# Mutating a minibinder against CotF

The target is spore coat protein CotF from Bacillaceae.

Target sequence: MRHRYNPNEHIHPYYYYPWYDIYRSYQPTTQRQNYPEVDPTQFKESAAAFQELLNDASELLGRLSESEEFAFDVMTAAQEDDLEEVKRLLESTGIHNEVEIDYNPDGITMMMQTDVEGLDCCHLEMDLRW

Starting binder: GSEKRGKVEAEVTITSKGGNRIKLWATFPFDADDEREKELAELAAELIIDAVVELAKGNPNVASIEPRIRIFN

Computed backbone of the complex, before any changes:
Amino acid sequence: MRHRYNPNEHIHPYYYYPWYDIYRSYQPTTQRQNYPEVDPTQFKESAAAFQELLNDASELLGRLSESEEFAFDVMTAAQEDDLEEVKRLLESTGIHNEVEIDYNPDGITMMMQTDVEGLDCCHLEMDLRW
Amino acid sequence: GSEKRGKVEAEVTITSKGGNRIKLWATFPFDADDEREKELAELAAELIIDAVVELAKGNPNVASIEPRIRIFN
């Protein structure tokens, strides 16, 4: 099921968030005072893993948007079907996670994954058009 | 292995004004016979989605944000 979100809407953002009822369980700690046996370890590790993936994604996008030379080098390597060079260039940005790459004439898909013990977490996929 | 493993899948799809797309997801397993573990998995999924949505809302290049939570028994 797909919903459109309009960030410019000023009135009542709850009308545009399909996850509004989900957010009510996000309420302050007073609702959680009776959880004495909760172990937050998996949650904290998952949050950190997602933060790391988002930071890596931001670094990649920033480098591609700020440097025409870098973007040109990535596109050129992909046009030459030099997968190892595309991967080397993307990973040279200092990101923490290995990048899996798939590309075609319409664009490039970059996939990163960080493992959290005992979970199938966490994954990020970016589709960029060229 | 237990035949009653469930999971909660958290997913956020972010589409830019230029048509670029970012999709993030994670799954949080739970023992179907353990209501506390299930509730914790649901909470984790909700909090992760909230954090990602708040980050994406701050970016002026974002055209849409599509959060999803799915629970599998």
């Amino acid at each position: 099921m797909r919903h459109r979100y309009n960030p410019n809407e000023h009135i009542h953002p709850y009308y545009y968030y399909p996850w509004y009822d989900i957010y009510r369980s996000y309420q302050p700690t007073t609702q959680r005072q009776n959880y004495p046996e909760v172990d937050p370890t998996q949650f904290k590790e998952s949050a950190a893993a997602f933060q790391e993936l988002l930071n890596d994604a931001s670094e990649l996008l920033g480098r591609l948007s700020e440097s025409e030379e870098f973007a040109f080098d990535v596109m050129t390597a992909a046009q030459e079907d030099d997968l190892e060079e595309v991967k080397r260039l993307l990973e040279s940005t200092g990101i923490h996670n290995e990048v899996e790459i798939d590309y075609n004439p319409d664009g490039i898909t970059m996939m990163m994954q960080t493992d959290v013990e005992g979970l199938d977490c966490c994954h990020l996929e970016m589709d960029l058009r060229w | 292995g237990s035949e009653k493993r469930g999971k909660v899948e958290a997913e956020v799809t972010i589409t830019s004004k230029g048509g670029n797309r970012i999709k993030l997801w994670a799954t949080f397993p739970f023992d179907a016979d353990d209501e506390r573990e299930k509730e914790l998995a649901e909470l984790a999924a909700e909090l992760i989605i909230d954090a990602v949505v708040e980050l994406a809302k701050g970016n002026p290049n974002v055209a849409s944000i599509e959060p999803r939570i799915r629970i599998f028994n």

All structures and binding outcomes here are predictions, with no affinity measurements behind them.

## 1. W25Q, L47V, P67M

Binder W25, in strand 2, pairs backbones with target H123 and lies against H123 and E125. Binder L47, in helix 1, touches target F43, while P67, in strand 3, has no steady partner. How does this mutant compare with the start?

Result: It is predicted to be neutral, so the start remains the incumbent, or running best. Q25 keeps only the backbone bond, V47 loses F43, and M67 reaches target W19. Losses and gains may cancel.

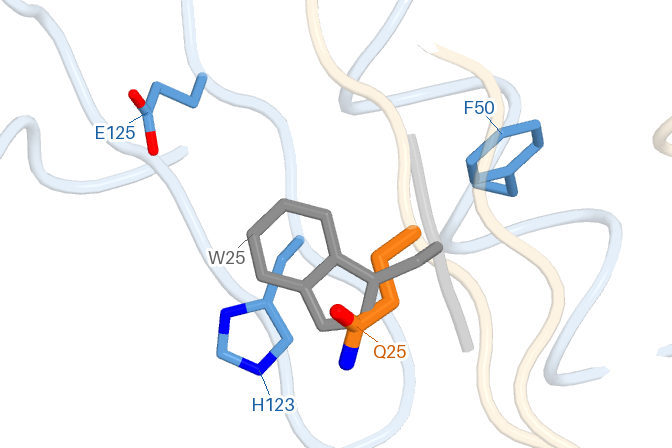
W25Q beside target F50, H123 and E125, with the old side chain gray, the new one orange and target residues blue. Each close-up shows one of several predicted models, with close polar atoms joined by dashes; only those that persist from model to model count as bonds in the text.

## 2. I22L, L40Q, V52W

Strand residue I22 rests on target L124 and M126. On the binder's helix, L40 and V52 only graze target V38 and L54, respectively. What follows from changing all three?

Result: Predicted affinity increases greatly, making this the incumbent. L22 keeps L124, Q40 meets target D39, and W52 settles against target F50. The large indole may cover that hydrophobic surface better than valine, though no mutation is tested alone.

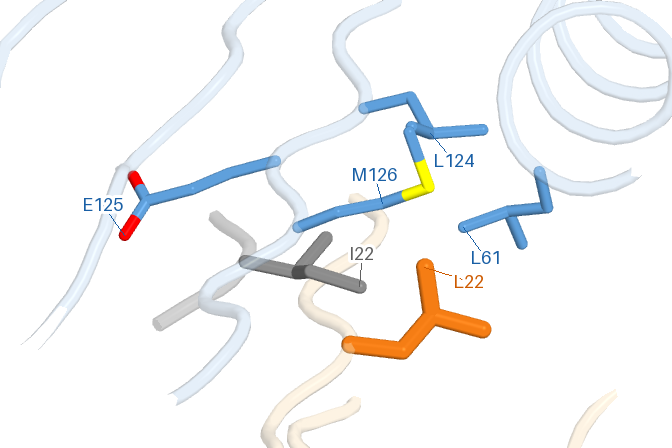
I22L with target L61, L124, E125 and M126.

## 3. R5I, I49P

Binder R5, in strand 1, brushes target L119, and helical I49 has no lasting target contact. Do these positions matter?

Result: The mutant underperforms in silico and is dropped. Neither new residue holds a target contact. Proline lacks the backbone NH that a helix needs, so it may distort the binder.

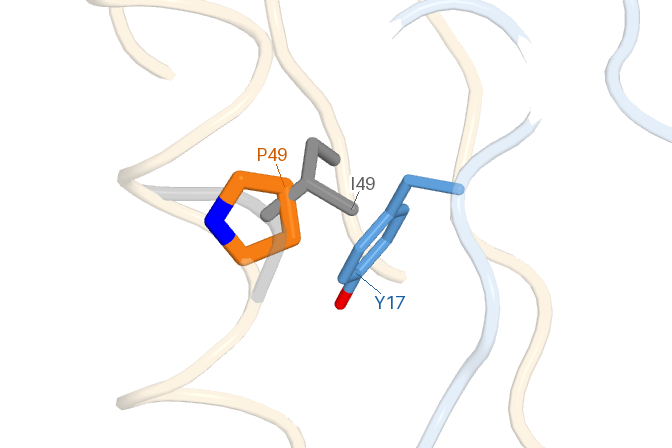
I49P near target Y17, with the old binder laid onto the new pose.

## 4. K23R, I69V, F72E

Binder K23 pairs backbones with target E125, while I69 and F72 in strand 3 lack steady partners. What does this combination do?

Result: The calculation shows no clear preference, and the incumbent stays. R23 adds a salt bridge to E125, and V69 touches target W19. However, binder T27, F28 and P29 lose contacts with target D120, S46 and L119, possibly offsetting those additions.

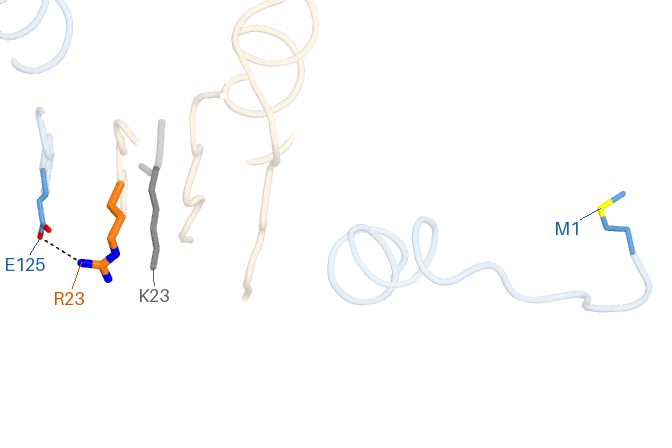
K23R with target M1 and E125.

## 5. L22F, E39A, I71N

Binder L22 sits against target L124. Neither E39 in the helix nor I71 in strand 3 engages the target. How does this mutant fare?

Result: It is disfavored by the calculation and discarded. F22 trades L124 for target M126 and L128, while A39 and N71 find no partner. The ring may fit leucine's place poorly.

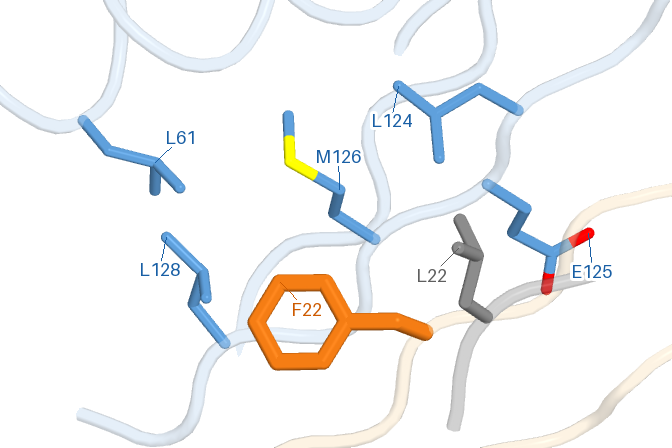
L22F among target L61, L124, E125, M126 and L128.

## 6. I48M, P67L

Helical I48 now only skims target F43 and F50, and binder P67 touches target Y17. What happens with methionine and leucine here?

Result: A predicted gain makes this the incumbent. M48 nestles against target F43, S46 and F50, and L67 contacts target R2. Flexible methionine plausibly follows the aromatic surface better than branched isoleucine, although P67L may also contribute.

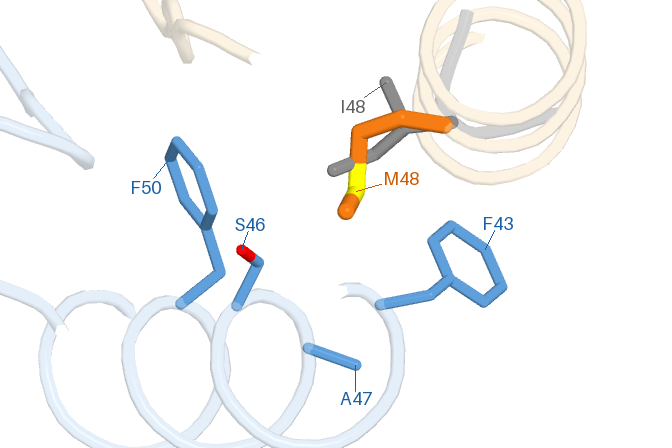
I48M with target F43, S46, A47 and F50, the old binder overlaid on the new pose.

## 7. L24V, A44L

Strand residue L24 contacts target F50 and L124, and helical A44 contacts target F43. What if the first shrinks and the second grows?

Result: Predicted affinity decreases sharply, and neither mutation is kept. Both residues retain their partners, but binder M48 loses target F43 and S46. Valine may underfill its space, or L44 may displace the helix.

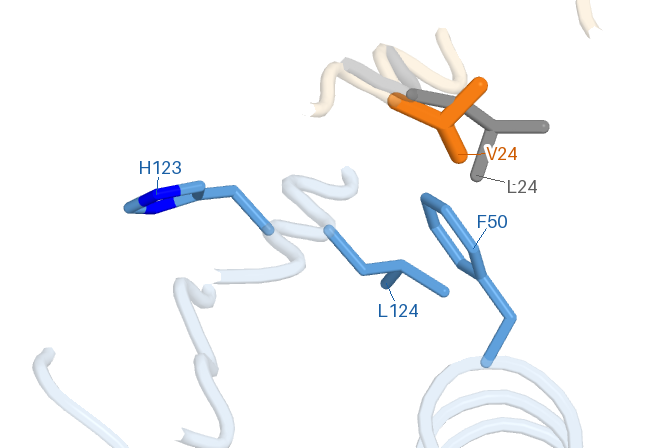
L24V with target F50, H123 and L124, the old binder overlaid on the new pose.

## 8. N20D, L24M

Binder N20, in strand 2, touches target L128 and hydrogen-bonds to the backbone of R129. L24 lies on target F50 and L124. How do replacements of similar size perform?

Result: The pair is predicted to be neutral and is not adopted. D20 and M24 preserve all those contacts, suggesting that both sites tolerate close substitutes.

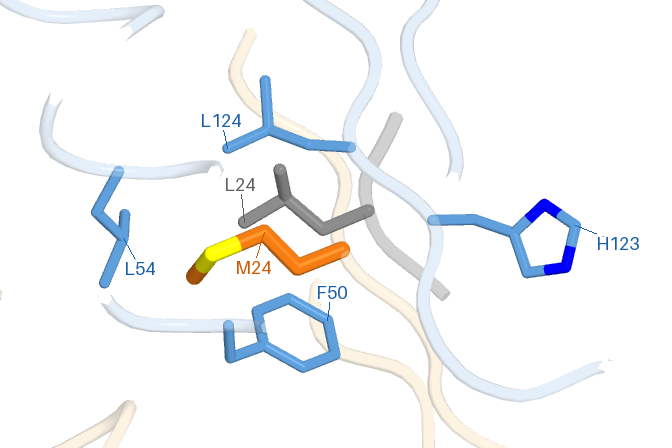
L24M with target F50, L54, H123 and L124.

## 9. W25Y, E46Y

Binder W25 pairs with and leans on target H123, while helical E46 grazes target R2. What does tyrosine do at both sites?

Result: The outcome is a predicted loss, leaving the incumbent in place. Y25 keeps H123 and Y46 reaches target W19, but binder M48 loses target F50. That disturbance may outweigh the added contacts.

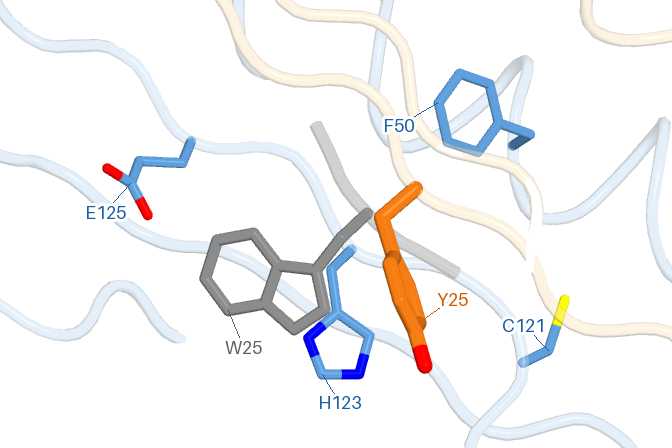
W25Y with target F50, C121, H123 and E125.

## 10. R36H, E46T

Helical R36 hydrogen-bonds to the backbone of target N34 and touches Y35 and P36. Binder E46 brushes target R2. Does shortening both make a difference?

Result: Predicted affinity is essentially unchanged, and the incumbent stands. H36 only skims target Q31 and E37, while T46 meets target Y23 and R24. These contacts seem interchangeable with the old ones.

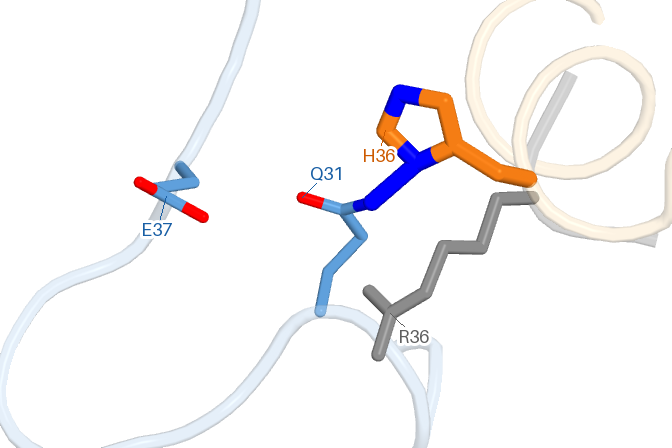
R36H with target Q31 and E37, the old binder overlaid on the new pose.

## 11. K23R, A44N

Binder K23 holds target E125 through the backbone, and A44 rests on target F43. How does arginine fare with asparagine as its companion?

Result: The mutant outperforms the incumbent in silico and replaces it. R23 again lies along E125 and forms a salt bridge, while N44 keeps F43. Charge pairing probably helps, but mutant 4 had the same bridge without a predicted gain, so N44 or the surrounding contacts may matter too.

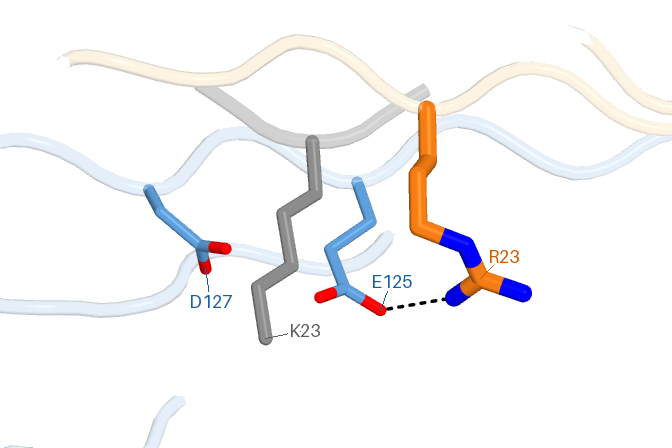
K23R with target E125 and D127.

## 12. N44D, K57H

Binder N44 touches target F43, and K57, farther along the helix, has no steady partner. What comes of altering their charges?

Result: The calculation rates the mutant about level, so nothing is carried forward. D44 keeps F43 and H57 stays unengaged. Charge appears to matter little here.

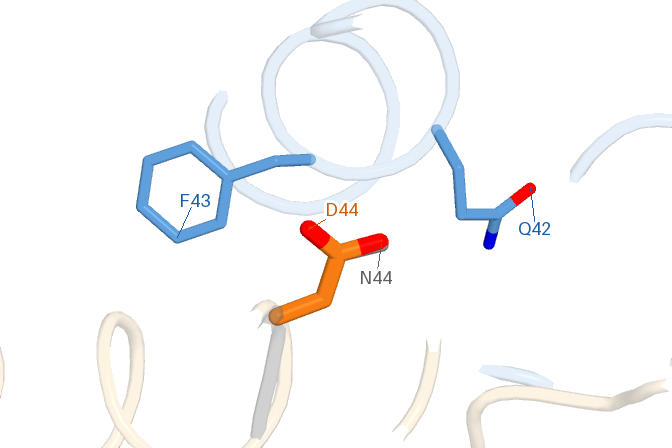
N44D with target Q42 and F43, the old binder overlaid on the new pose.

## 13. F28L, I65S

Binder F28, in strand 2, contacts target S46, while I65 in strand 3 has no lasting contact. What do smaller side chains bring?

Result: This mutant is strongly disfavored by the calculation and set aside. L28 moves to target L119, and S65 touches target Y15. Binder T27 switches its backbone pairing from target C121 to D120, and M48 loses target S46. The ring at 28 may have held this end in position, though I65S could share responsibility.

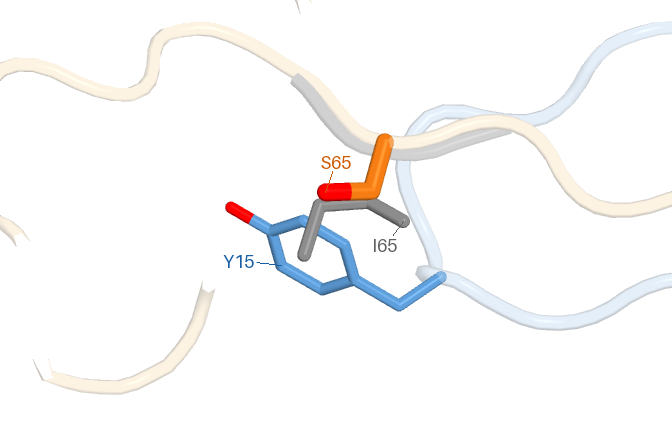
I65S beside target Y15, the old binder overlaid on the new pose.

## 14. N20W, A56Q, L67W

Binder N20 contacts target L128 and bonds to the R129 backbone. Helical A56 and strand residue L67 currently lack partners. What is the effect of enlarging all three?

Result: The combination is predicted to be deleterious and is dropped. W20 loses the hydrogen bond and only grazes target D127 and L128, while Q56 and W67 add no steady contact. Since aspartate kept that bond, position 20 probably suits a small polar group.

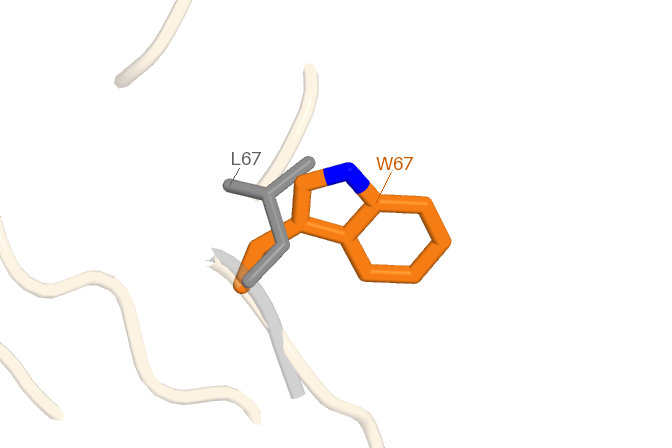
L67W, with the old binder overlaid on the new pose and no target residue close enough to draw.

## 15. D50I, I65K

Neither helical D50 nor strand residue I65 of the binder steadily touches the target. What if one loses a charge and the other acquires one?

Result: No appreciable change is predicted, and the incumbent remains. I50 stays unengaged and K65 merely brushes target Y16, consistent with both lying outside the main interface.

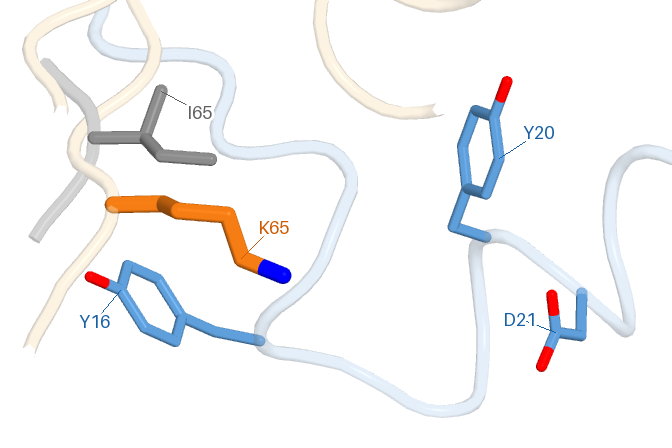
I65K with target Y16, Y20 and D21.

## 16. L22F, R36H

Binder L22 contacts target L124, and R36 now forms a salt bridge with target E37. How do these earlier mutations behave together?

Result: Predicted affinity decreases, so neither is retained. F22 again leaves L124, this time for target L61 and M126, and H36 loses the bridge. R36H appeared in a neutral mutant and L22F in a disfavored one, making phenylalanine the likelier cause.

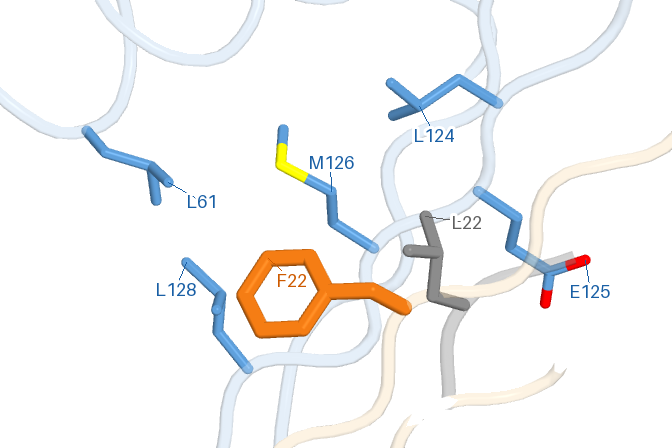
L22F with target L61, L124, E125, M126 and L128.

## 17. R5N, L22V, I65V

Binder R5 skims target L119, L22 rests on target L124, and I65 has no partner. What happens when each is trimmed?

Result: The mutant underperforms in silico and is not kept. V22 loses L124 and only grazes target E125 and M126, while N5 and V65 make no steady contact. Valine may be too short for a site where phenylalanine seems too bulky.

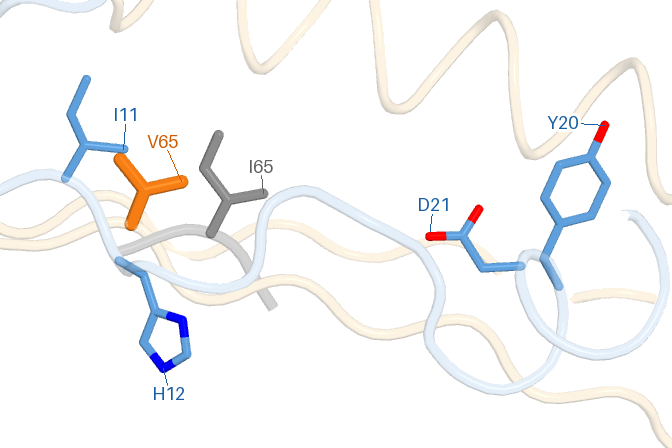
I65V with target I11, H12, Y20 and D21.

## 18. T27F, L55M

Strand residue T27 pairs backbones with target C121 and hydrogen-bonds to the D120 backbone. Helical L55 lightly touches target L54. How do phenylalanine and methionine compare?

Result: The pair is predicted to be beneficial and becomes the incumbent. F27 gives up the D120 bond but keeps the C121 pairing and lies against target D120 and H123. M55 makes firmer contact with L54. Either may help by burying more surface.

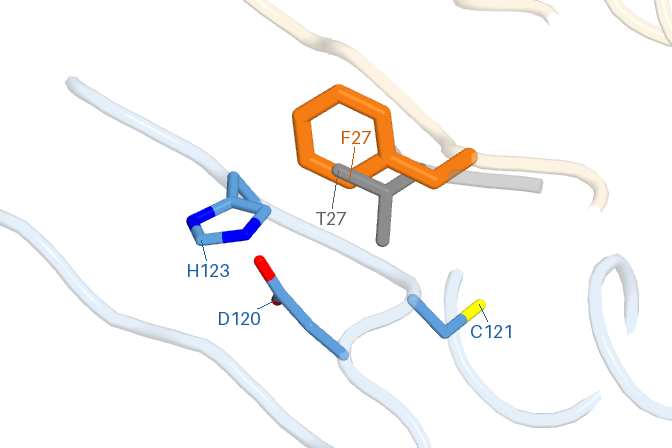
T27F with target D120, C121 and H123.

## The final design

Mutant 18 is the best overall, with a confidently modelled interface and a large predicted gain over the start. It carries I22L, K23R, T27F, L40Q, A44N, I48M, V52W, L55M and P67L.

Final binder: GSEKRGKVEAEVTITSKGGNRLRLWAFFPFDADDEREKEQAELNAELMIDAWVEMAKGNPNVASIELRIRIFN

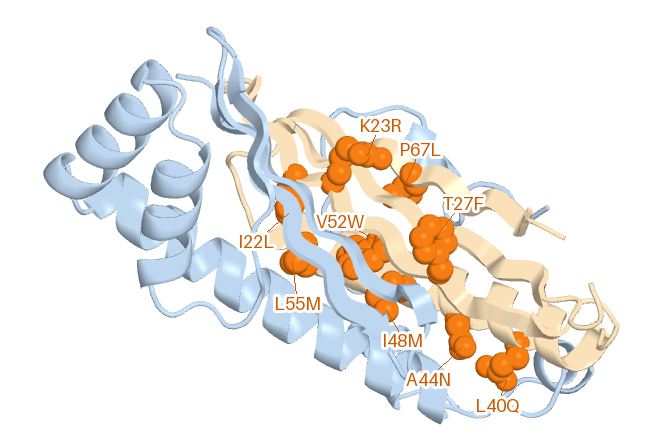
The final complex, with the target pale blue, the binder pale orange and side chains that differ from the start as orange spheres.

## What does CotF want from a binder?

Because the mutations came in groups, single-position preferences are inferences. The predictions favor a binder strand that pairs backbones with target C121, H123, E125 and D127. Leucine at binder position 22 and leucine or methionine at 24 suit the hydrophobic surface around target L124 and F50. Arginines at 21 and 23 complement acidic target E125 and D127. A small polar residue at 20 bonds to the target R129 backbone, while aromatics at 27 and 28 cover target H123 and S46.

They also favor a helix that covers target F43, F50 and L54, using binder M48, W52 and M55, with a compact residue such as asparagine at 44. Binder positions 50 and 57 appear tolerant.

The disfavored mutants suggest avoiding phenylalanine or valine at binder position 22, tryptophan at 20 and proline within the helix. The largest predicted losses come from L24V with A44L and F28L with I65S, both of which loosen binder M48's contact with the target helix.